# Shaping a minibinder against a YCII-related domain

The target was a YCII-related domain-containing protein from Alphaproteobacteria, possibly just one domain of it. Its binding site combined a largely helical stretch with a loop running between strand residues.

Target sequence: MAWLIVSDDNEKGPAIRGDAEVMDAHWQYELANRDVILAAGSLRDDDGLTKTGSLLVLDVATRAEAEAFFANDPATKAGLRGRTSIRYLNAAILNREEQD

Starting binder, 93 residues: LKKALAEFVIKLGEQVVGGASKEVKEELDELAKKVESAEDFSEEELKEALKNFLKKNINKPEINFSDKEISERVDKAVDKKVDEYIKKLKEEN

Backbone model:
């Protein structure tokens, strides 16, 4: 089961991303839960440098589980997230390999 | 005008560097103060200072680029973003 979460930063996003304590807690949260994370990364402008949002692909059974996982992220609790979408994803190809 | 530009500098530094140490945040704040207070601060001086700050402080474990590619991307991003923002400020005034 896969769930795609795409989130834009809100207006306070730059200040939150600049906060080392929040961002370290966020990273530790992702590391601690890597077993359910198929992909995670920052979304950026075309320069590849300027962070503007986030992408997460979770291996969890339900939308509710994906919502809870995202809500419990320290970065989310700190108020980083603006517009966010959560959609079911049939993960046909992962890591350049066809999935069953 | 200069206050808006100083705020732009802080925002861009935070978006690019991310998770900055106290020392890096202080460096960014000092750059923003120079932008806000300088009487003869040229557009070229702003770009050079921003480029130097970003190249020095980008967290390389988060970036999958070579040092050369990071430098090229920083140069292009700073030139484009500063030019666009200054143009926007001039059109509003």

On the target, the helical stretch ran from Pro14 to Met23 and the loop from Asp45 to Lys51, flanked by Arg44 and Thr52. All structures and binding effects here are model predictions, not experimental findings. Each design was made from, and compared with, the best so far, called the reference. Swaps always refer to the binder.

## Helices 1 and 4 and their neighboring loops

Versus the starting reference, p.Val16Thr/p.Ala77Leu/p.Lys81Pro was predicted to be a far weaker binder. Binder Val16, in helix 1, had packed against target Leu49 and Thr50. In helix 4, Ala77 had rested on target Asp47 and Lys81 had formed a salt bridge with target Asp45. The variant could not be placed reliably. Proline removes the charge and tends to disrupt helices, but the other swaps may also have contributed.

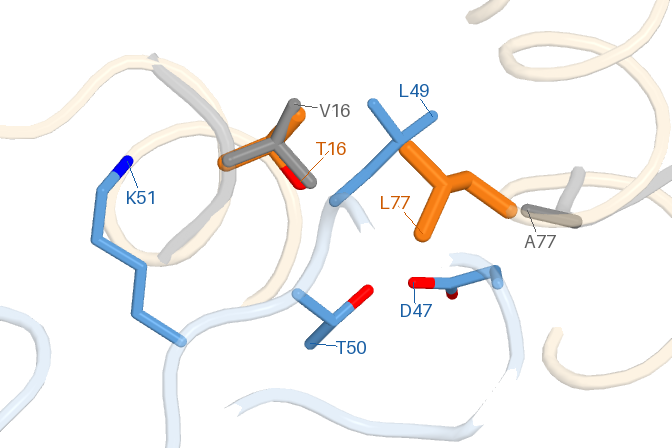
The swaps p.Val16Thr/p.Ala77Leu, overlaid on the reference pose near target Asp47 and Leu49, with old side chains gray, new ones orange and target residues blue. In every panel, a dashed line is a polar contact in that particular model; the description keeps to bonds found in a majority of the models.

Following p.Gln15Glu/p.Gly18Tyr/p.Lys25Leu, the modelled complex was much less stable, with no trustworthy arrangement. Binder Gln15 had lain against target Pro14 and Thr50 and hydrogen-bonded with target Lys51, while binder Gly18 only grazed the site. In helix 2, binder Lys25 had hydrogen-bonded to the backbone of target Gly18. Neither a charged glutamate nor leucine can donate side-chain hydrogen bonds, a possible part of the cost.

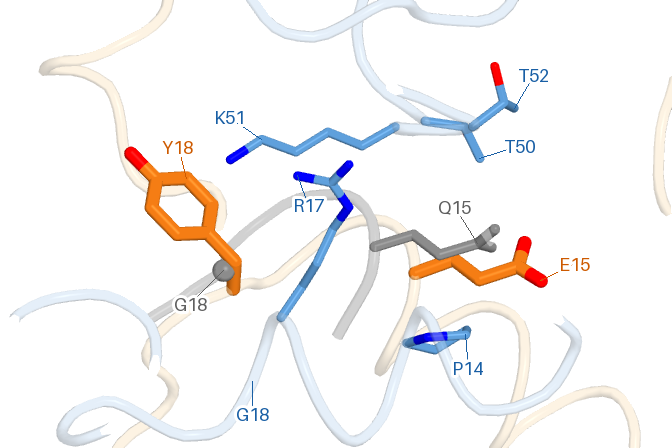
The swaps p.Gln15Glu/p.Gly18Tyr near target Pro14, Arg17 and Lys51.

The p.Gly19Thr/p.Phe65Tyr/p.Lys81Tyr change was predicted to hurt binding badly. Binder Gly19, in the loop after helix 1, had paired its backbone with target Arg17, and Phe65, in a later loop, had covered target Gly48 and Leu49. No dependable pose emerged. Threonine restricts the backbone more than glycine, and tyrosine at 81 cannot form the salt bridge, so either could have mattered.

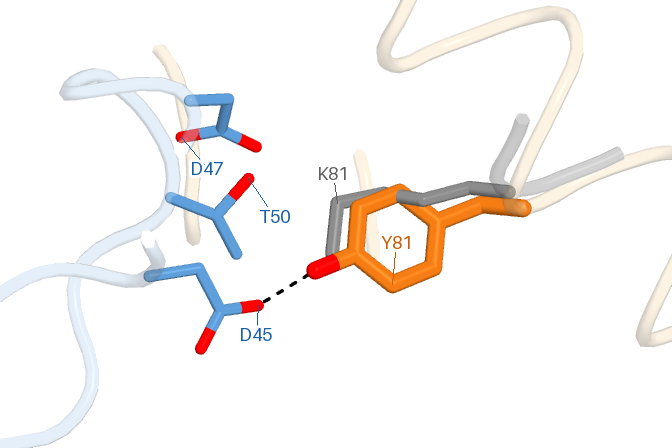
The swap p.Lys81Tyr near target Asp45, Asp47 and Thr50.

The design p.Glu14Gln/p.Gln15His/p.Lys25Glu was expected to grip the target far less firmly than the reference. Binder Glu14 had leaned on target Pro14 and Gly18 and hydrogen-bonded to the backbone of target Ala15. Together the swaps neutralized it, put a ring in place of Gln15 and reversed the charge at 25. With the docking uncertain, their effects could not be separated.

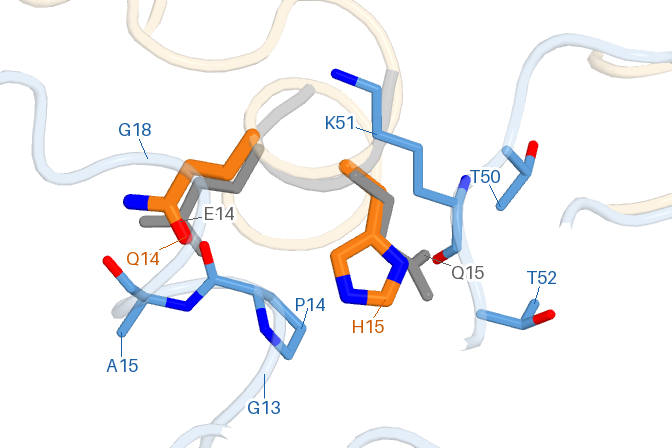
The swaps p.Glu14Gln/p.Gln15His beside target Pro14, Ala15 and Lys51.

With p.Val16Tyr/p.Ile63Gln/p.Arg73His, predicted binding was much looser, and the binder found no convincing position. Its loop residue Ile63 had made no lasting contact, but Arg73, in helix 4, had hydrogen-bonded to the backbone of target Asp47 and joined Val16 against target Leu49. Histidine may have been too short for that role, or tyrosine too large for valine's place.

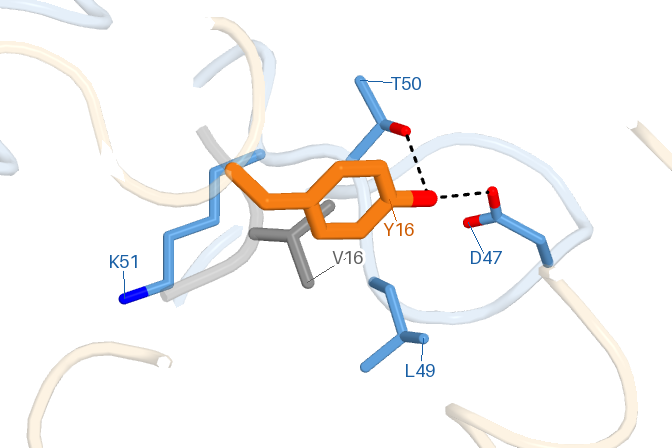
The swap p.Val16Tyr beside target Leu49, Thr50 and Lys51.

Versus the reference, p.Lys11Tyr/p.Val17Arg/p.Phe65Tyr was computed to be a far weaker binder. In helix 1, binder Lys11 had packed against target Pro14, and Val17 had just brushed target Lys51. Arginine could bring like charges together, and tyrosine at 65 adds a hydroxyl to a greasy contact, but there was no reliable complex in which to check either idea.

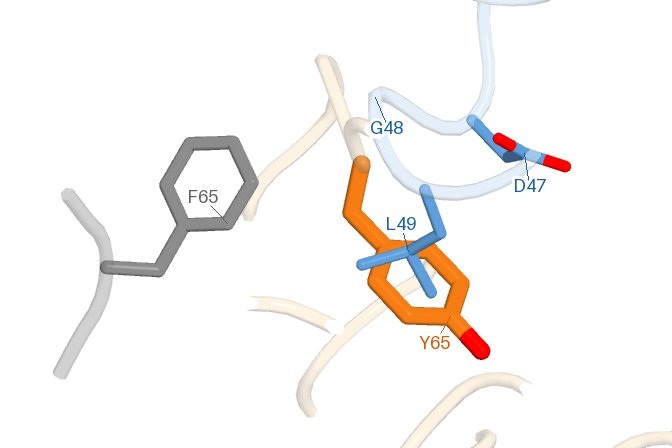
The swap p.Phe65Tyr, overlaid on the reference pose near target Gly48 and Leu49.

Following p.Lys11Tyr alone, the predicted complex was much less stable. This swap was enough to lose a credible pose, so the previous design said little about its other swaps. Perhaps lysine's flexible chain fitted against target Pro14 where a rigid ring could not, although that modest contact did not explain so large an effect.

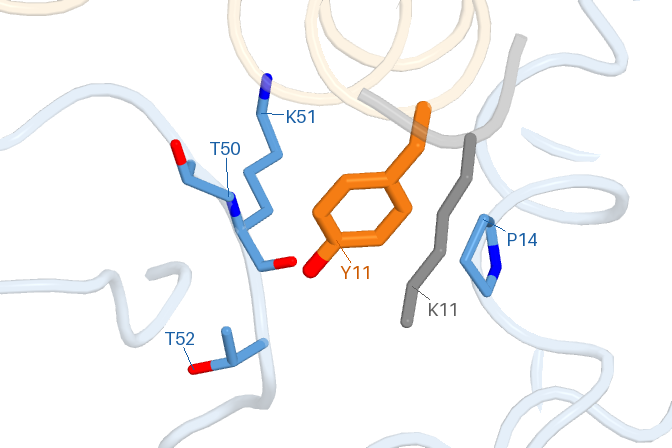
The swap p.Lys11Tyr, overlaid on the reference pose near target Pro14 and Thr50.

## Around the end of helix 1

The p.Val17Trp/p.Gly19Val/p.Ala20Ile change hurt predicted binding severely. Binder Val17 and Ala20 had been marginal contacts, the latter near target Gly18 and Ala20, with binder Gly19 bonding to target Arg17 between them. The variant's placement was unresolved. So much added bulk may have distorted this part of the chain.

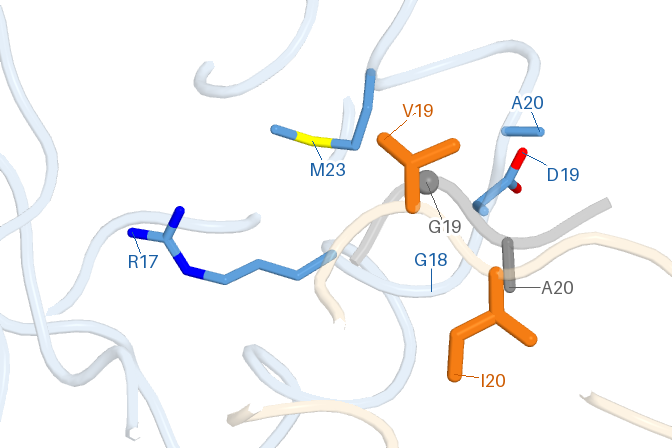
The swaps p.Gly19Val/p.Ala20Ile near target Arg17, Gly18 and Ala20.

The swap p.Ala20Leu yielded a binder expected to grip far more firmly, and it became the reference. Where alanine had hardly reached the target, leucine packed onto target Gly18 and formed a backbone-to-backbone hydrogen bond with it. Glycine leaves its backbone exposed, and a larger nonpolar side chain plausibly covered that surface and steadied the binder's loop. The gain came despite binder Phe65 losing its packing on target Leu49.

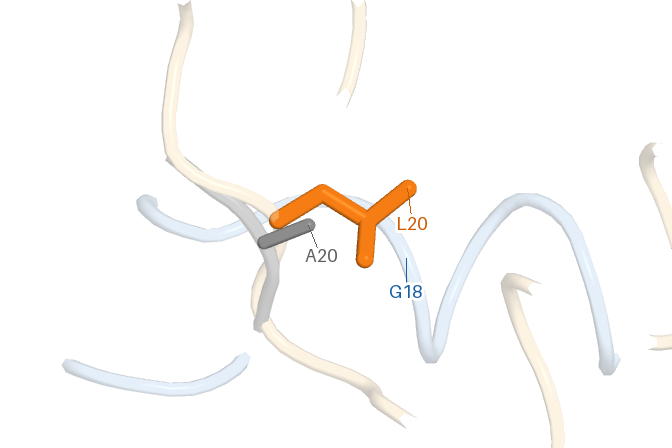
The swap p.Ala20Leu beside target Gly18.

With p.Gln15Leu/p.Val16Phe/p.Gly19Ser, modelled binding was far looser than for the new reference, and no pose could be trusted. All these binder residues had hydrogen-bonded through their backbones, Gln15 and Val16 to target Lys51 and Gly19 to target Arg17. Such bonds depend on close approach, which differently shaped side chains may have prevented.

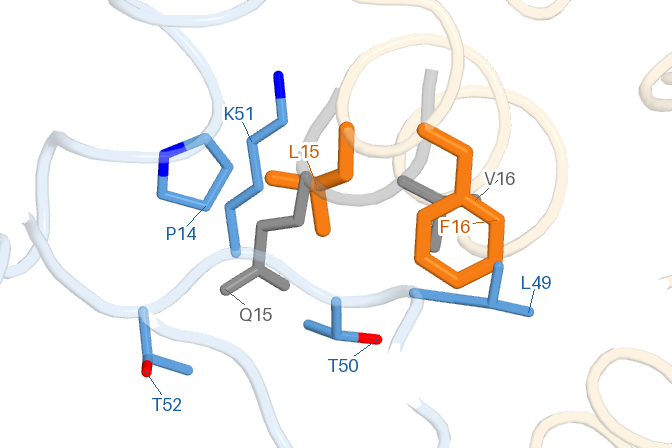
The swaps p.Gln15Leu/p.Val16Phe near target Leu49, Thr50 and Lys51.

Versus the reference, p.Glu14Thr was probably the weaker binder in the model. Threonine still touched target Pro14, but lost glutamate's packing on target Gly18 and its hydrogen bond to the backbone of target Ala15. The shorter side chain apparently lacked the reach.

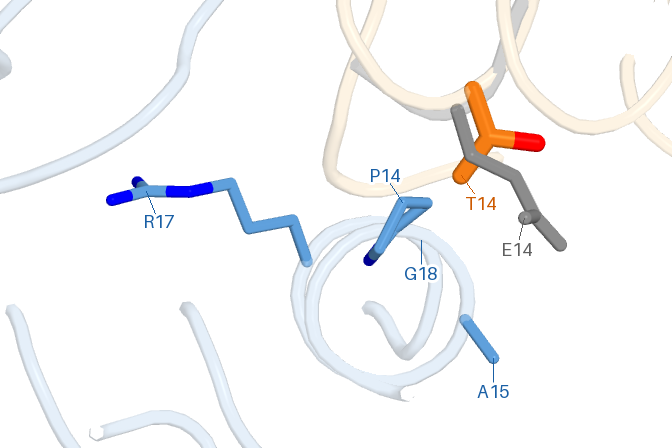
The swap p.Glu14Thr near target Pro14, Ala15 and Gly18.

## Along the target's loop

Following p.Val16Ile/p.Leu20Ile/p.Arg73Gln, the computed complex was much less stable. Both isoleucines kept their predecessors' contacts, and binder Phe65 regained target Leu49. Binder Gln73 also packed on Leu49, but lacked arginine's hydrogen bond to the backbone of target Asp47. That loss beside an acidic stretch was the visible suspect, though a subtler misfit of either isoleucine remained possible.

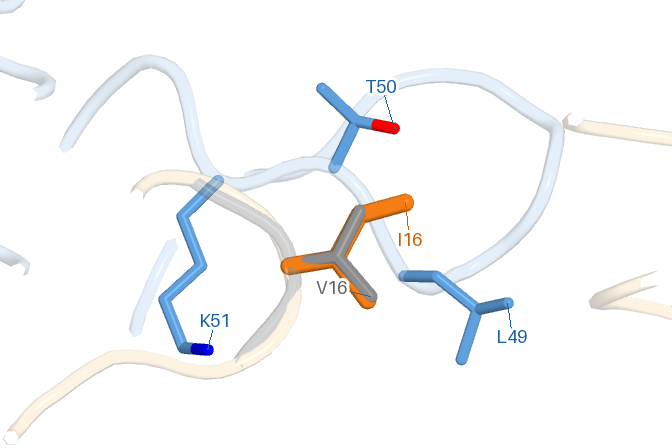
The swap p.Val16Ile beside target Leu49, Thr50 and Lys51.

The p.Val16Thr/p.Gly18Ala/p.Arg73Phe change was predicted to hurt binding greatly, and left the docking in doubt. Threonine put a hydroxyl where binder Val16 had met target Leu49, alanine stiffened a lightly contacting loop position, and phenylalanine could not supply Arg73's side-chain hydrogen bond. Any of these might have been responsible.

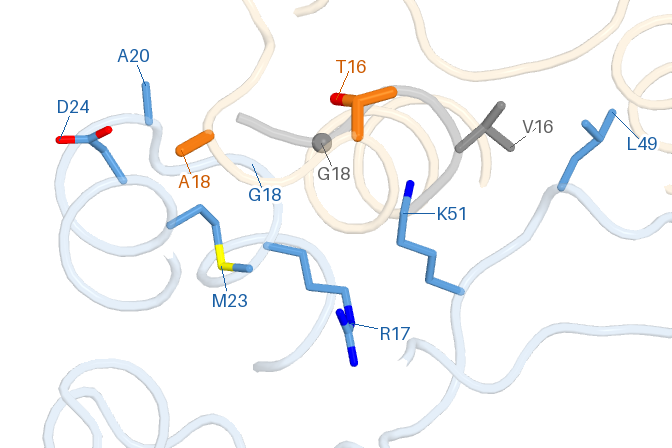
The swaps p.Val16Thr/p.Gly18Ala, overlaid on the reference pose near target Arg17, Leu49 and Lys51.

The design p.Gly19Phe/p.Arg73Ile/p.Lys81Tyr was expected to hold the target far less firmly, and gave no reliable complex. Binder Arg73 and Lys81 had engaged target Asp47 and Asp45, with Lys81 also lying against target Thr50. Removing both positive charges plausibly weakened that side, while a ring replacing binder Gly19 may have disturbed the pairing with target Arg17.

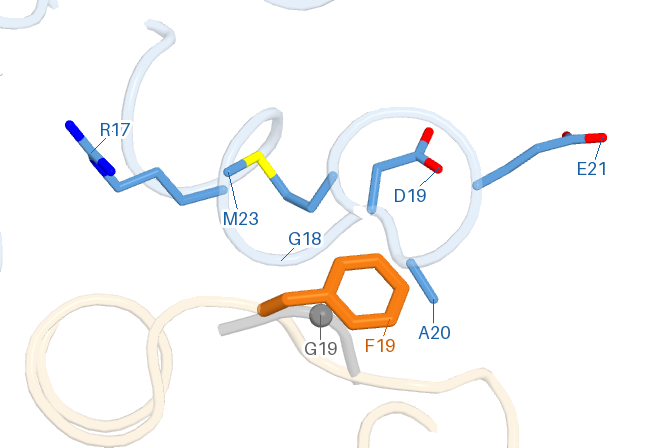
The swap p.Gly19Phe, overlaid on the reference pose near target Arg17, Gly18 and Asp19.

## Around target Arg44 and Leu49

With p.Glu62Leu, predicted binding was looser. Binder Glu62, in a loop, had only skimmed target Arg44, and leucine made no persistent contact. The acid may have provided an attraction to this basic patch even without close packing.

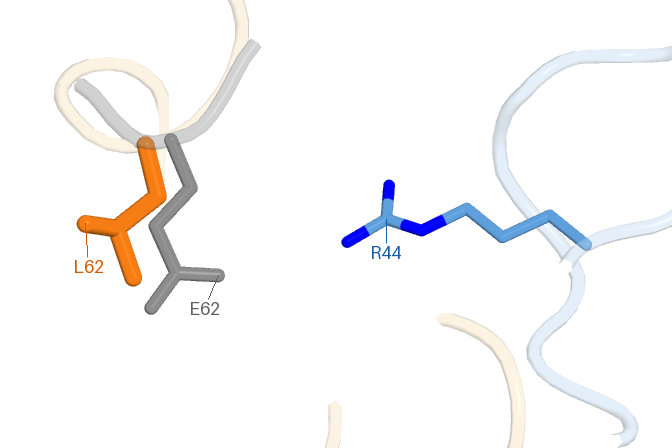
The swap p.Glu62Leu near target Arg44.

Versus the reference, p.Ala38Ser/p.Pro61Lys/p.Ile63Val was predicted to be the stronger binder, and all three swaps were carried forward. Binder loop positions 38 and 61 had no stable target contact before or after. Val63, like isoleucine, grazed target Arg44 and Leu49, and now Gly48 too. The clearer gains were nearby: binder Glu62 formed a backbone hydrogen bond to target Arg44 and a salt bridge with target Lys51, and Phe65 packed on Leu49 again. Replacing proline may have let the loop settle, but no swap was tested alone.

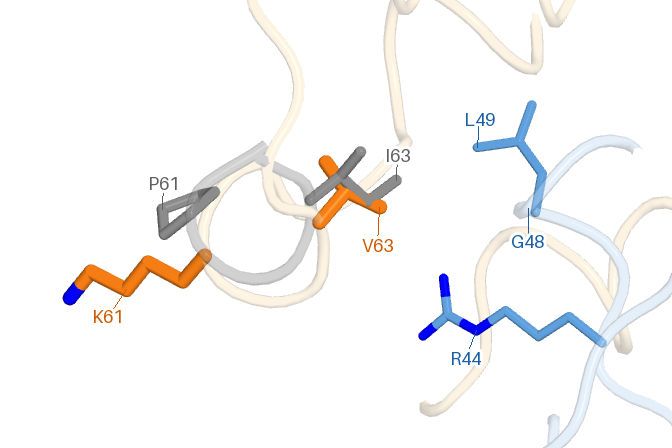
The swaps p.Pro61Lys/p.Ile63Val near target Arg44, Gly48 and Leu49.

Following p.Val16Glu/p.Leu20Phe/p.Arg73Tyr, the modelled complex was far less stable than this reference, with no well-defined pose. The swaps put a charge where binder Val16 had met target Leu49, a ring where Leu20 had covered target Gly18, and a neutral residue where Arg73 had bonded to target Asp47. Their individual costs were unknown.

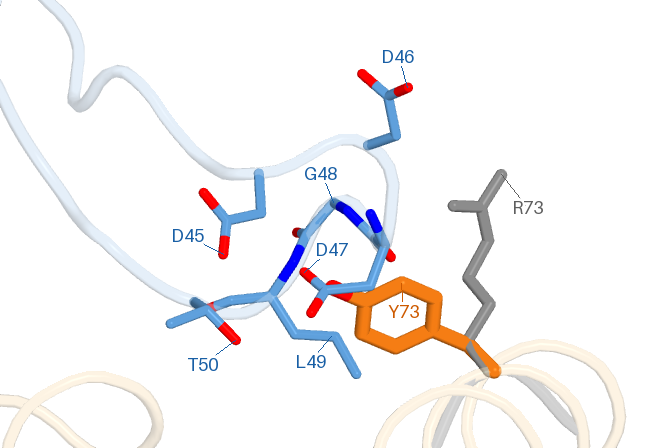
The swap p.Arg73Tyr, overlaid on the reference pose near target Asp47, Gly48 and Leu49.

## What the target wants from a binder

The best design overall was p.Ala20Leu/p.Ala38Ser/p.Pro61Lys/p.Ile63Val. It had a confidently modelled interface and was predicted to bind far better than the start.

Final sequence: LKKALAEFVIKLGEQVVGGLSKEVKEELDELAKKVESSEDFSEEELKEALKNFLKKNINKKEVNFSDKEISERVDKAVDKKVDEYIKKLKEEN

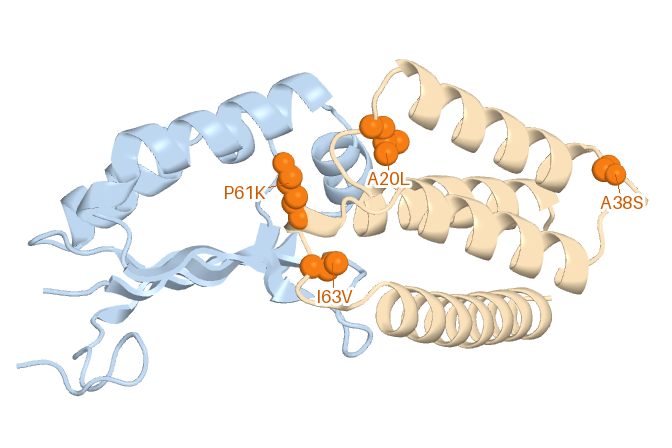
The whole final complex, with the target pale blue, the binder pale orange and side chains that differ from the start as orange spheres.

Against the target's helical stretch, the predictions favored a flexible lysine at binder position 11, a long glutamate at 14, glycine at 19 and leucine at 20 to cover target Gly18. Along the target's loop, they favored Gln15 and a compact, nonpolar Val16 bonding to target Lys51, with binder Ile58 and Phe65 completing the packing around target Leu49. The favored charges were complementary: binder Arg73 and Lys81, with a small Ala77 between them, faced target Asp45 and Asp47, while binder Glu62 faced target Arg44 and Lys51.

Single swaps argued against tyrosine at binder position 11, threonine at 14 and leucine at 62. The predictions also disfavored every design that altered binder Gln15, Val16, Gly19, Arg73 or Lys81. Those swaps always came in combination, so the case for keeping each residue was less certain.